# Designing a nanobody against a cupin type-2 domain-containing protein

The target is a cupin type-2 domain-containing protein from Burkholderiaceae.

Target sequence: MNREAFTESLTKDGFPEAVVVTREANTEMDVHAHPFEAKALILEGEMHIRIGDSEQAYKVGDVFHLPANKPHSERYGPDGVTYLVGRK

Starting nanobody, numbered sequentially from its first residue: QVQLVESGGGLVQAGGSLRLSCAASGYISSIFAMGWYRQAPGKERELVAGISLRSGSTYYADSVKGRFTISRDNAKNTVYLQMNSLKPEDTAVYYCAAYDLLRPDKDYWGQGTQVTVSS

Predicted complex (target, then binder):
């Protein structure tokens, strides 16, 4: 998905203005949950999100969508990751 | 530059009630969500209750539904956790967290308040 289409989809879904996030190479976040929904477009690098027994990789152009309050863990690739994220 | 201060913890008998408070100060204008987490010894920290400061929508973990209520006082920049019908398994350190819309790489946490429920 391109950035323009993604941004339009965020507006349509009632997300406030999205912000760019960068995560350090080869780092991770242990299992956690947060009281907000997140939808993000990968701009550079890659990340992996595990929910329960399932793990999904997200690379440039991929979109991830985490429901509010969903336990998950994250790990970031060898070049880190940069993504554009809306949260509500 | 957001500070969170929890209060209201303590020792209570099973079936009792406590009210936790979390006061937020500093650069709080872009805080859009807050939550209460708990961590019992040897366990992972878990989200217990959350609230959207934009919509007022609330969330509760299944283990506390019907017993705990999260609420907010916008004038004081404070969120509360009313905990009723407390059980020994609710014993934990309770942490307040806040999330900044403009700083997605930075979460804010309080130092925690101990809740101990005796049987």
């Amino acid at each position: 998905m391109n950035r323009e289409a993604f941004t339009e989809s965020l507006t349509k879904d009632g997300f406030p203005e999205a912000v760019v996030v960068t995560r350090e190479a080869n780092t991770e976040m242990d299992v956690h949950a947060h009281p907000f929904e997140a939808k993000a477009l990968i701009l550079e690098g890659e990340m992996h999100i595990r929910i329960g027994d399932s793990e999904q990789a997200y690379k440039v152009g991929d979109v991830f969508h985490l429901p509010a309050n969903k336990p998950h863990s994250e790990r970031y690739g060898p070049d880190g990751v940069t993504y554009l994220v809306g949260r509500k | 530059q957001v500070q969170l201060v929890e209060s209201g913890g303590g020792l209570v008998q099973a079936g009792g009630s406590l009210r936790l408070s979390c006061a937020a100060s500093g650069y709080i204008s872009s805080i859009f969500a807050m939550g209460w987490y708990r961590q019992a010894p040897g366990k992972e920290r878990e989200l217990v209750a959350g609230i959207s400061l934009r919509s007022g929508s609330t969330y509760y973990a299944d283990s506390v539904k019907g017993r705990f209520t999260i609420s907010r006082d916008n004038a004081k920049n404070t969120v509360y956790l009313q905990m009723n019908s407390l059980k020994p398994e609710d014993t934990a350190v309770y942490y307040c967290a806040a999330y900044d819309l403009l700083r997605p790489d930075k979460d804010y946490w309080g130092q925690g308040t101990q809740v101990t429920v005796s049987s």

Every structure and every outcome described here is a model's prediction; none has been measured in an experiment.

## CDR1 around position 32

Step 1 is the substitution F32S. It ranks far worse than the parent, the best design so far, which here is the starting nanobody. In the parent, the binder's F32 lies in CDR1 against the target's F36, R87 and K88. Serine is small and polar, and the model finds no reliable placement for it. The likely reason is the loss of a large hydrophobic surface beside F36. The parent stays as it was.

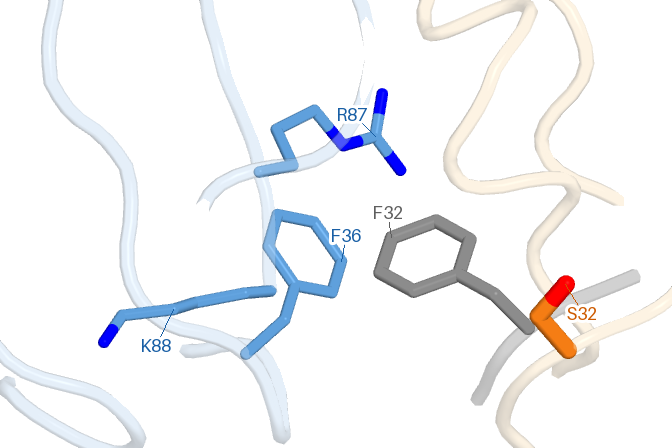
Close-up of F32S, with the old side chain in gray, the new one in orange and the target's F36, R87 and K88 in blue. Dashes in these pictures mark polar contacts in a single prediction; some don't hold up in repeat predictions, and the text doesn't count them.

Step 2 tries F32I, and the variant scores below the parent, a plain loss rather than a large one. Isoleucine keeps the hydrophobic character but not the aromatic ring. Its position against F36, R87 and K88 cannot be modelled with confidence, so the contacts say little. A branched aliphatic chain probably covers these three residues less fully than a flat ring. F32 is retained.

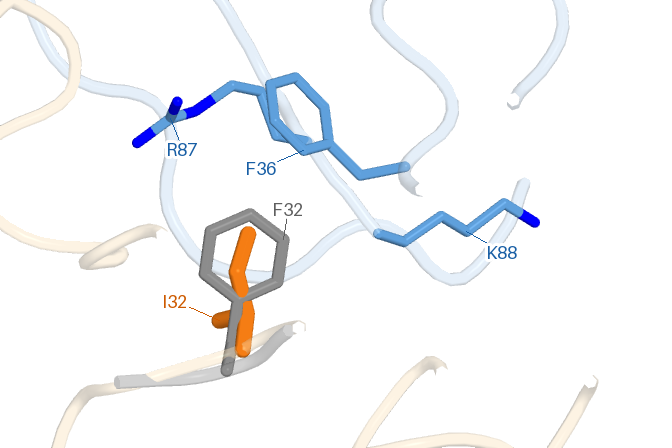
Close-up of F32I beside the target's F36, R87 and K88.

Step 3 joins two CDR1 substitutions, F32Y + A33Y. Together they are expected to hurt badly. The parent's A33 is a small residue touching the target's F36, next to the F32 contact. Tyrosine at 32 changes little but a hydroxyl group, whereas tyrosine at 33 adds a whole ring. Crowding near F36 is a plausible cause, but neither new residue is placed reliably and the pair cannot be separated. Neither is carried forward.

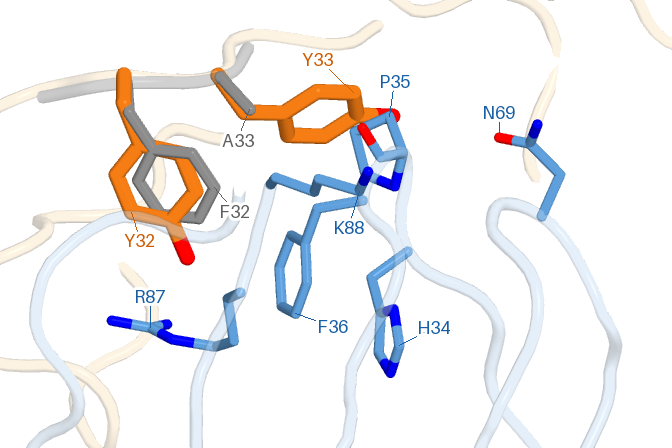
Close-up of F32Y + A33Y laid onto the earlier design's pose, with the target's H34, P35, F36, N69, R87 and K88.

Step 4 is F32Y + G35N, and it ranks far lower than the parent. G35 makes only a marginal contact with the target's P35, and asparagine puts a polar side chain where there was none. Lost room around position 35 may contribute, as may the added hydroxyl at 32. With no dependable pose for either residue, the blame cannot be divided. The parent is unchanged.

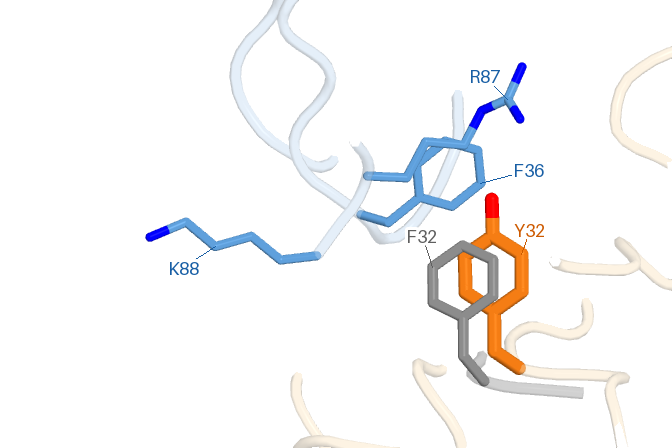
Close-up of F32Y, one of the two substitutions in this step, beside the target's F36, R87 and K88.

Step 5, F32V, scores far below the parent. Valine is hydrophobic, but much smaller than phenylalanine. The model gives it no trustworthy position against F36, R87 and K88, and the simplest inference is that it is too short to fill the space the ring occupied. Phenylalanine stays at 32.

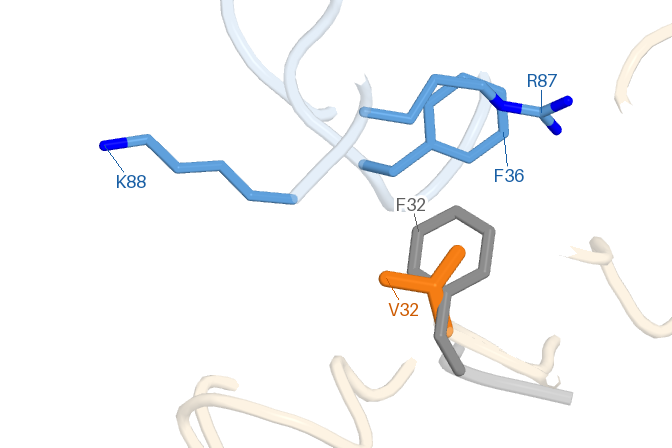
Close-up of F32V beside the target's F36, R87 and K88.

## CDR2 at positions 59 and 54

Step 6 is Y59E. The variant ranks better than the parent and becomes the new parent. Y59 sits in CDR2 against N69, in a target loop. The glutamate still meets N69 and also touches the neighboring A68. A slimmer, more flexible chain may settle beside these two small residues more easily than a bulky ring does.

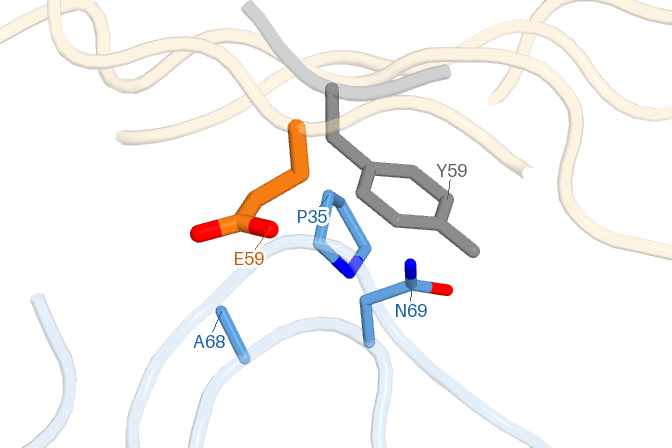
Close-up of Y59E beside the target's P35, A68 and N69.

Step 7, R54V, also scores above its parent, and the valine is carried forward with E59. In CDR2, R54 rested against the target's P16. V54 keeps that contact and adds one with K88. Taking a positive charge away from the neighborhood of a lysine probably removes some repulsion, while valine offers proline a compact hydrophobic partner.

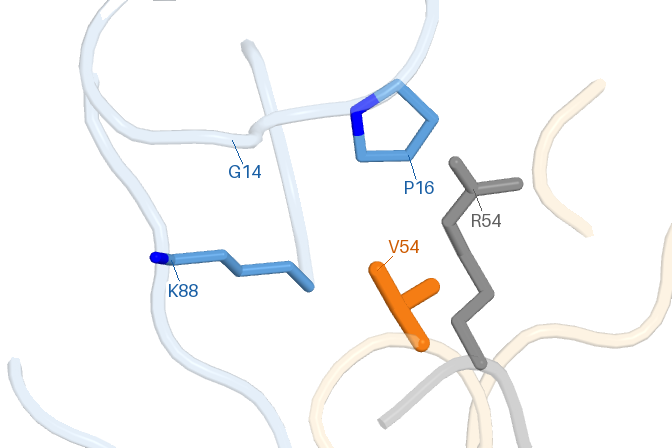
Close-up of R54V beside the target's G14, P16 and K88.

Step 8 returns to position 59 with E59M, which ranks about level with the parent. The methionine holds on to N69 but exchanges the contact with A68 for one with P35. Both side chains are slender and flexible, which may matter more here than charge, since the neutral methionine does about as well as the glutamate. With no clear gain, E59 remains.

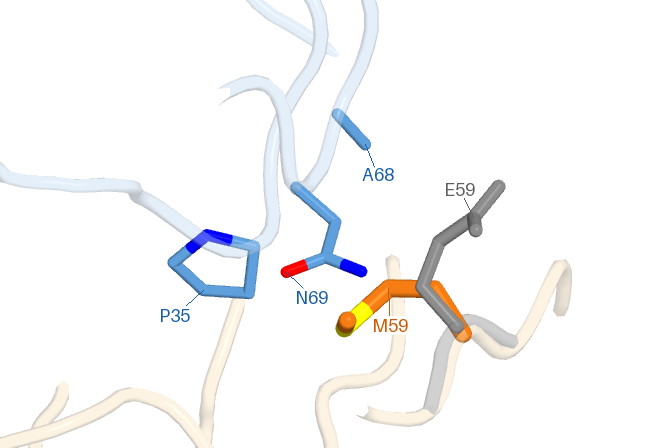
Close-up of E59M beside the target's P35, A68 and N69.

## CDR1 in combination with CDR3 and CDR2

Step 9 pairs F32D in CDR1 with P104W in CDR3. The double variant ranks far worse. In the parent, P104 lies against V19 and V21 on target strands, while F32 covers F36, R87 and K88. Aspartate could in principle attract the two basic residues, but it gives up the hydrophobic surface facing F36, and tryptophan is far larger than proline. Neither residue is confidently placed, so their shares in the loss remain unknown. Both substitutions are dropped.

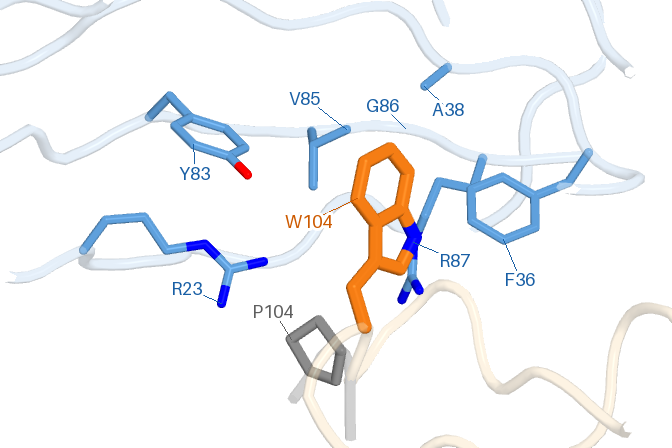
Close-up of P104W, one of the two substitutions, laid onto the earlier design's pose with the target's R23, F36, A38, Y83, V85, G86 and R87.

Step 10 combines F32I with V54Y, and the pair is expected to hurt badly. Here the model does show the contacts. Y54 spreads over F15, P16 and K88, and A33 gains P35. Against that, I32 is left with only a slight touch on R87, E59 loses A68, and the backbone hydrogen bond from Y60 to N69 disappears. The extra contacts of the tyrosine apparently do not make up for the weakened CDR1 patch, though the two changes are not tested apart. The parent keeps F32 and V54.

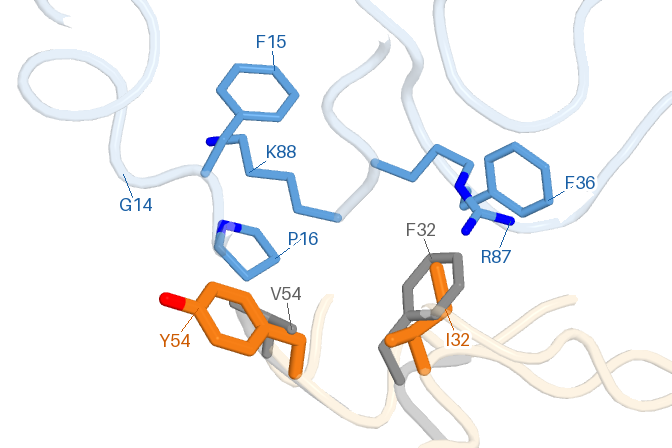
Close-up of F32I + V54Y beside the target's G14, F15, P16, F36, R87 and K88.

## CDR2 and the tip of CDR3

Step 11 joins S52N in CDR2 to L102M in CDR3. This pair ranks better, and both substitutions enter the new parent. N52, like the serine before it, only grazes K88. L102 had no lasting contact with the target, whereas M102 reaches V19. Elsewhere, P104 gains V85 and R87, while A33 loses F36 and V54 loses both P16 and K88. Methionine's long, flexible chain suits a hydrophobic neighbor such as V19, but the pair was tested only as a unit, so the credit is shared.

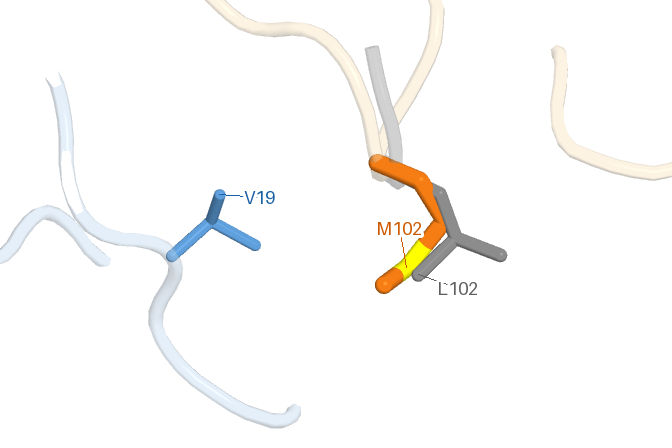
Close-up of L102M, one of the two substitutions, beside the target's V19.

Step 12, D105Q, ranks about the same as the parent. D105 in CDR3 has a marginal contact with the target's R23. Q105 touches V21 and its side chain hydrogen-bonds to the backbone of T22, yet P104 loses V85 and R87. The gains and losses may simply cancel. D105 is kept.

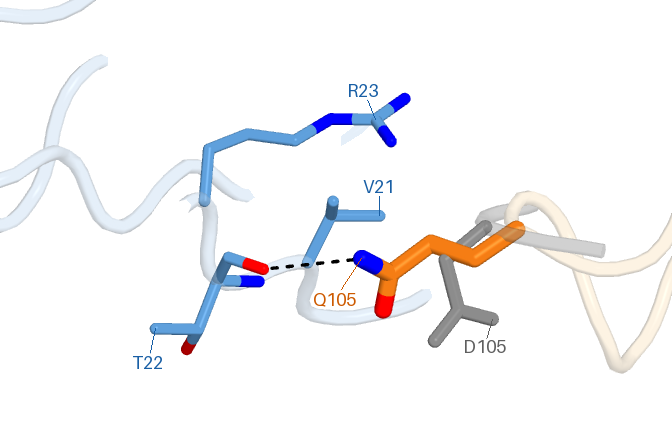
Close-up of D105Q beside the target's V21, T22 and R23.

Step 13 is R103Q, and no real change in rank is predicted. Both the arginine and the glutamine make only a faint contact with the target's R87. Losing a positive charge near another arginine might be expected to help, but at so slight a contact it probably counts for little. R103 stays.

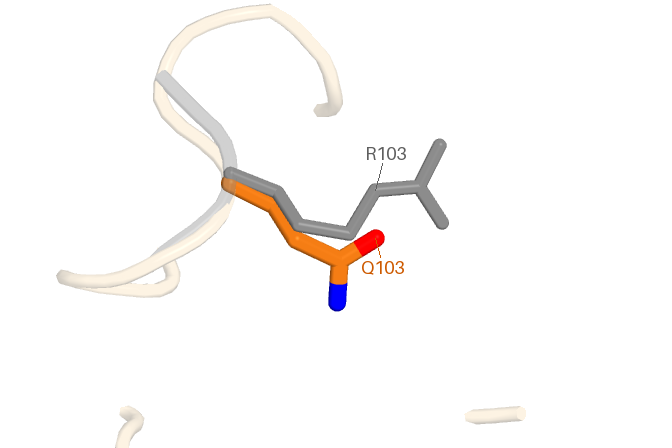
Close-up of R103Q, where no target residue is close enough to be drawn.

Step 14 combines F32D with D100W, and the result scores far below the parent. F32 covers F36, R87 and K88, while D100, in CDR3, hydrogen-bonds to R87 through its backbone. The pair swaps a ring for a charge at 32 and a charge for a large ring at 100. The lost hydrophobic cover over F36 is a likely factor, but with no dependable pose the two effects stay entangled. Neither is kept.

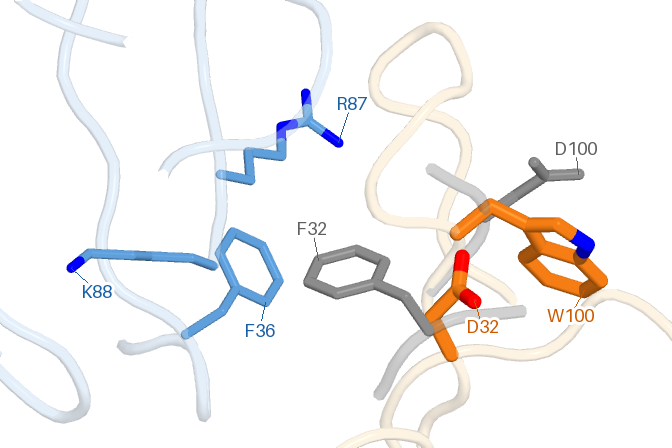
Close-up of F32D + D100W beside the target's F36, R87 and K88.

Step 15, D107R, ranks far lower than the parent. D107 lies toward the end of CDR3 and has no lasting contact with the target, so the contacts do not explain the size of the drop. Reversing the charge and lengthening the side chain may disturb the loop itself, but that is only an inference. D107 remains.

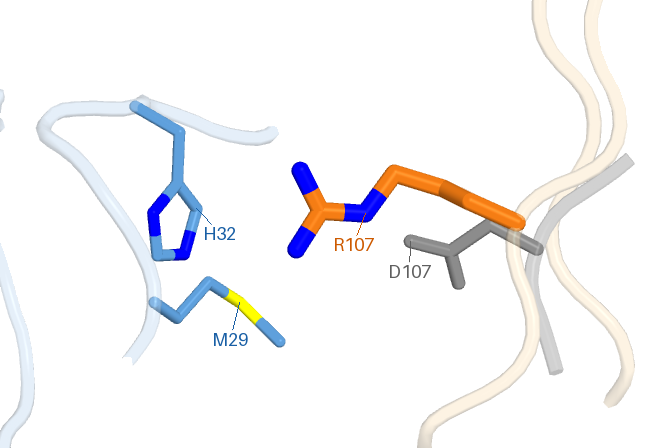
Close-up of D107R beside the target's M29 and H32.

## CDR2 at position 50, and the paired loops

Step 16 is G50A, a change of a single methyl group, and it is expected to hurt badly. G50, in CDR2, comes only lightly against the target's P35. The model cannot place the alanine with confidence. The spot may be too tight for any side chain, though so slight a contact does not prove it. The glycine is retained.

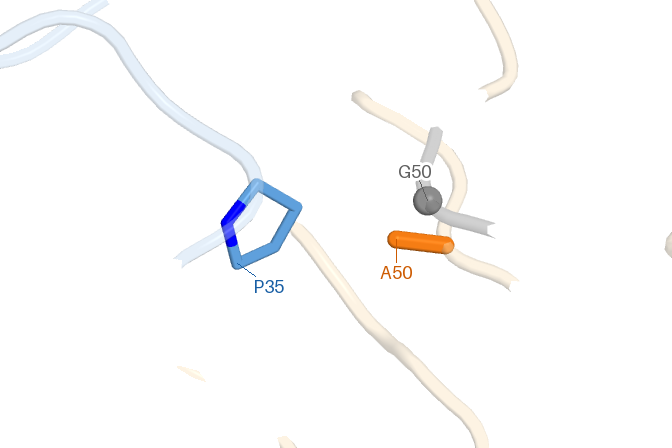
Close-up of G50A beside the target's P35.

Step 17 tests N52W + P104W, and the double variant ranks far worse. The parent's N52 merely brushes K88, while P104 now touches V19, V21, V85 and R87. Two bulky rings replace two much smaller residues, so crowding is a reasonable guess. Neither tryptophan has a reliable position, and the loss cannot be assigned to one of them. The parent is unchanged.

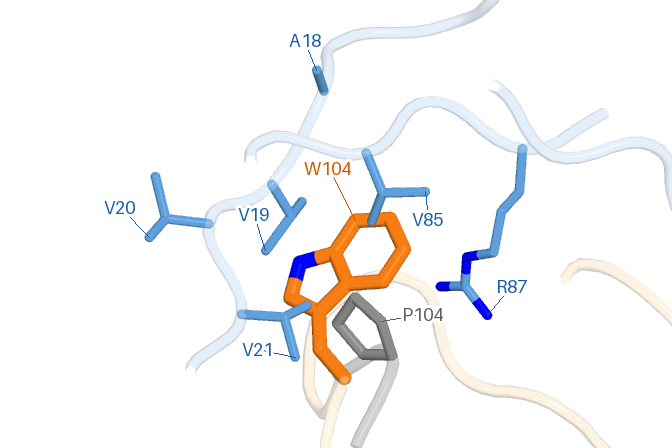
Close-up of P104W, one of the two substitutions, laid onto the earlier design's pose with the target's A18, V19, V20, V21, V85 and R87.

## Positions 32 and 100 singly

Step 18 makes F32D alone, and it scores far below the parent. This isolates the aspartate, which is enough by itself to bring a large predicted loss. Its charge is opposite to that of R87 and K88, yet this apparently does not replace the hydrophobic contact with F36. No confident placement is available to show more. F32 stays.

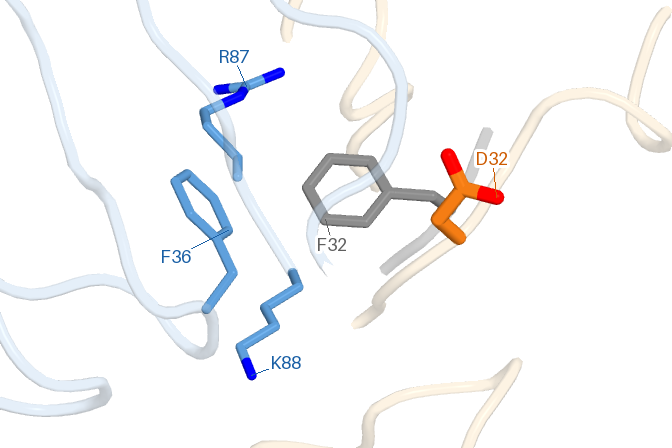
Close-up of F32D beside the target's F36, R87 and K88.

Step 19 is D100P, which ranks worse than the parent, though not by a large margin. The backbone hydrogen bond from position 100 to R87 survives, so the listed contacts do not account for the loss. Proline's rigid ring may restrict the CDR3 backbone. D100 is kept.

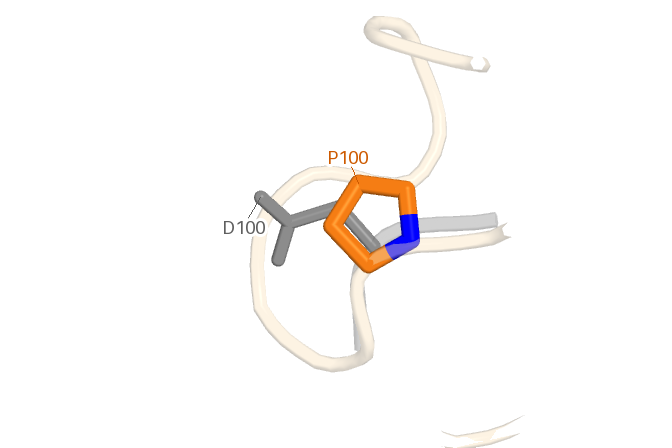
Close-up of D100P, where no target residue is close enough to be drawn.

The best design overall is therefore the parent left by step 11. It carries S52N, R54V, Y59E and L102M, and is predicted to rank far better than the starting nanobody.

Final nanobody: QVQLVESGGGLVQAGGSLRLSCAASGYISSIFAMGWYRQAPGKERELVAGINLVSGSTEYADSVKGRFTISRDNAKNTVYLQMNSLKPEDTAVYYCAAYDLMRPDKDYWGQGTQVTVSS

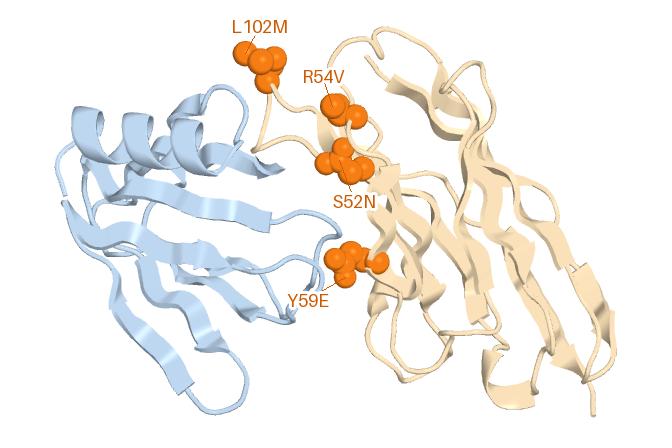
The whole final complex, with the target in pale blue, the binder in pale orange and the side chains that differ from the start as orange spheres.

## What this target wants from a binder

The predictions favor a large aromatic side chain at position 32, against the target's F36, R87 and K88. Serine, valine, isoleucine and aspartate each lose there when tested alone. Tyrosine remains an open question, because it appeared only alongside a second substitution.

Beside N69, position 59 favors a slender, flexible side chain: glutamate and methionine rank about equally, and glutamate ranks above tyrosine. At 54, near P16 and K88, valine is preferred to arginine, so extra positive charge is best avoided there. Tyrosine at 54 was tried only together with a weakened position 32.

In CDR3, the compact P104 meets V19, V21, V85 and R87, and M102 adds a hydrophobic contact with V19. The benefit of M102 cannot be separated from that of N52, nor can the harm of tryptophan at 104 from its partners. Positions 103 and 105 tolerate glutamine without a clear gain. D100 and L101 both hydrogen-bond to R87 through their backbones, which favors preserving the loop's shape, and proline at 100 is predicted to cost something even with that bond in place.

Residues with little or no contact still deserve care: G50 and D107 are best left alone, for reasons the contacts do not reveal. Y37, L47, Y60, Y99 and L101 also touch the target in the final model, but none was varied, so their importance is untested.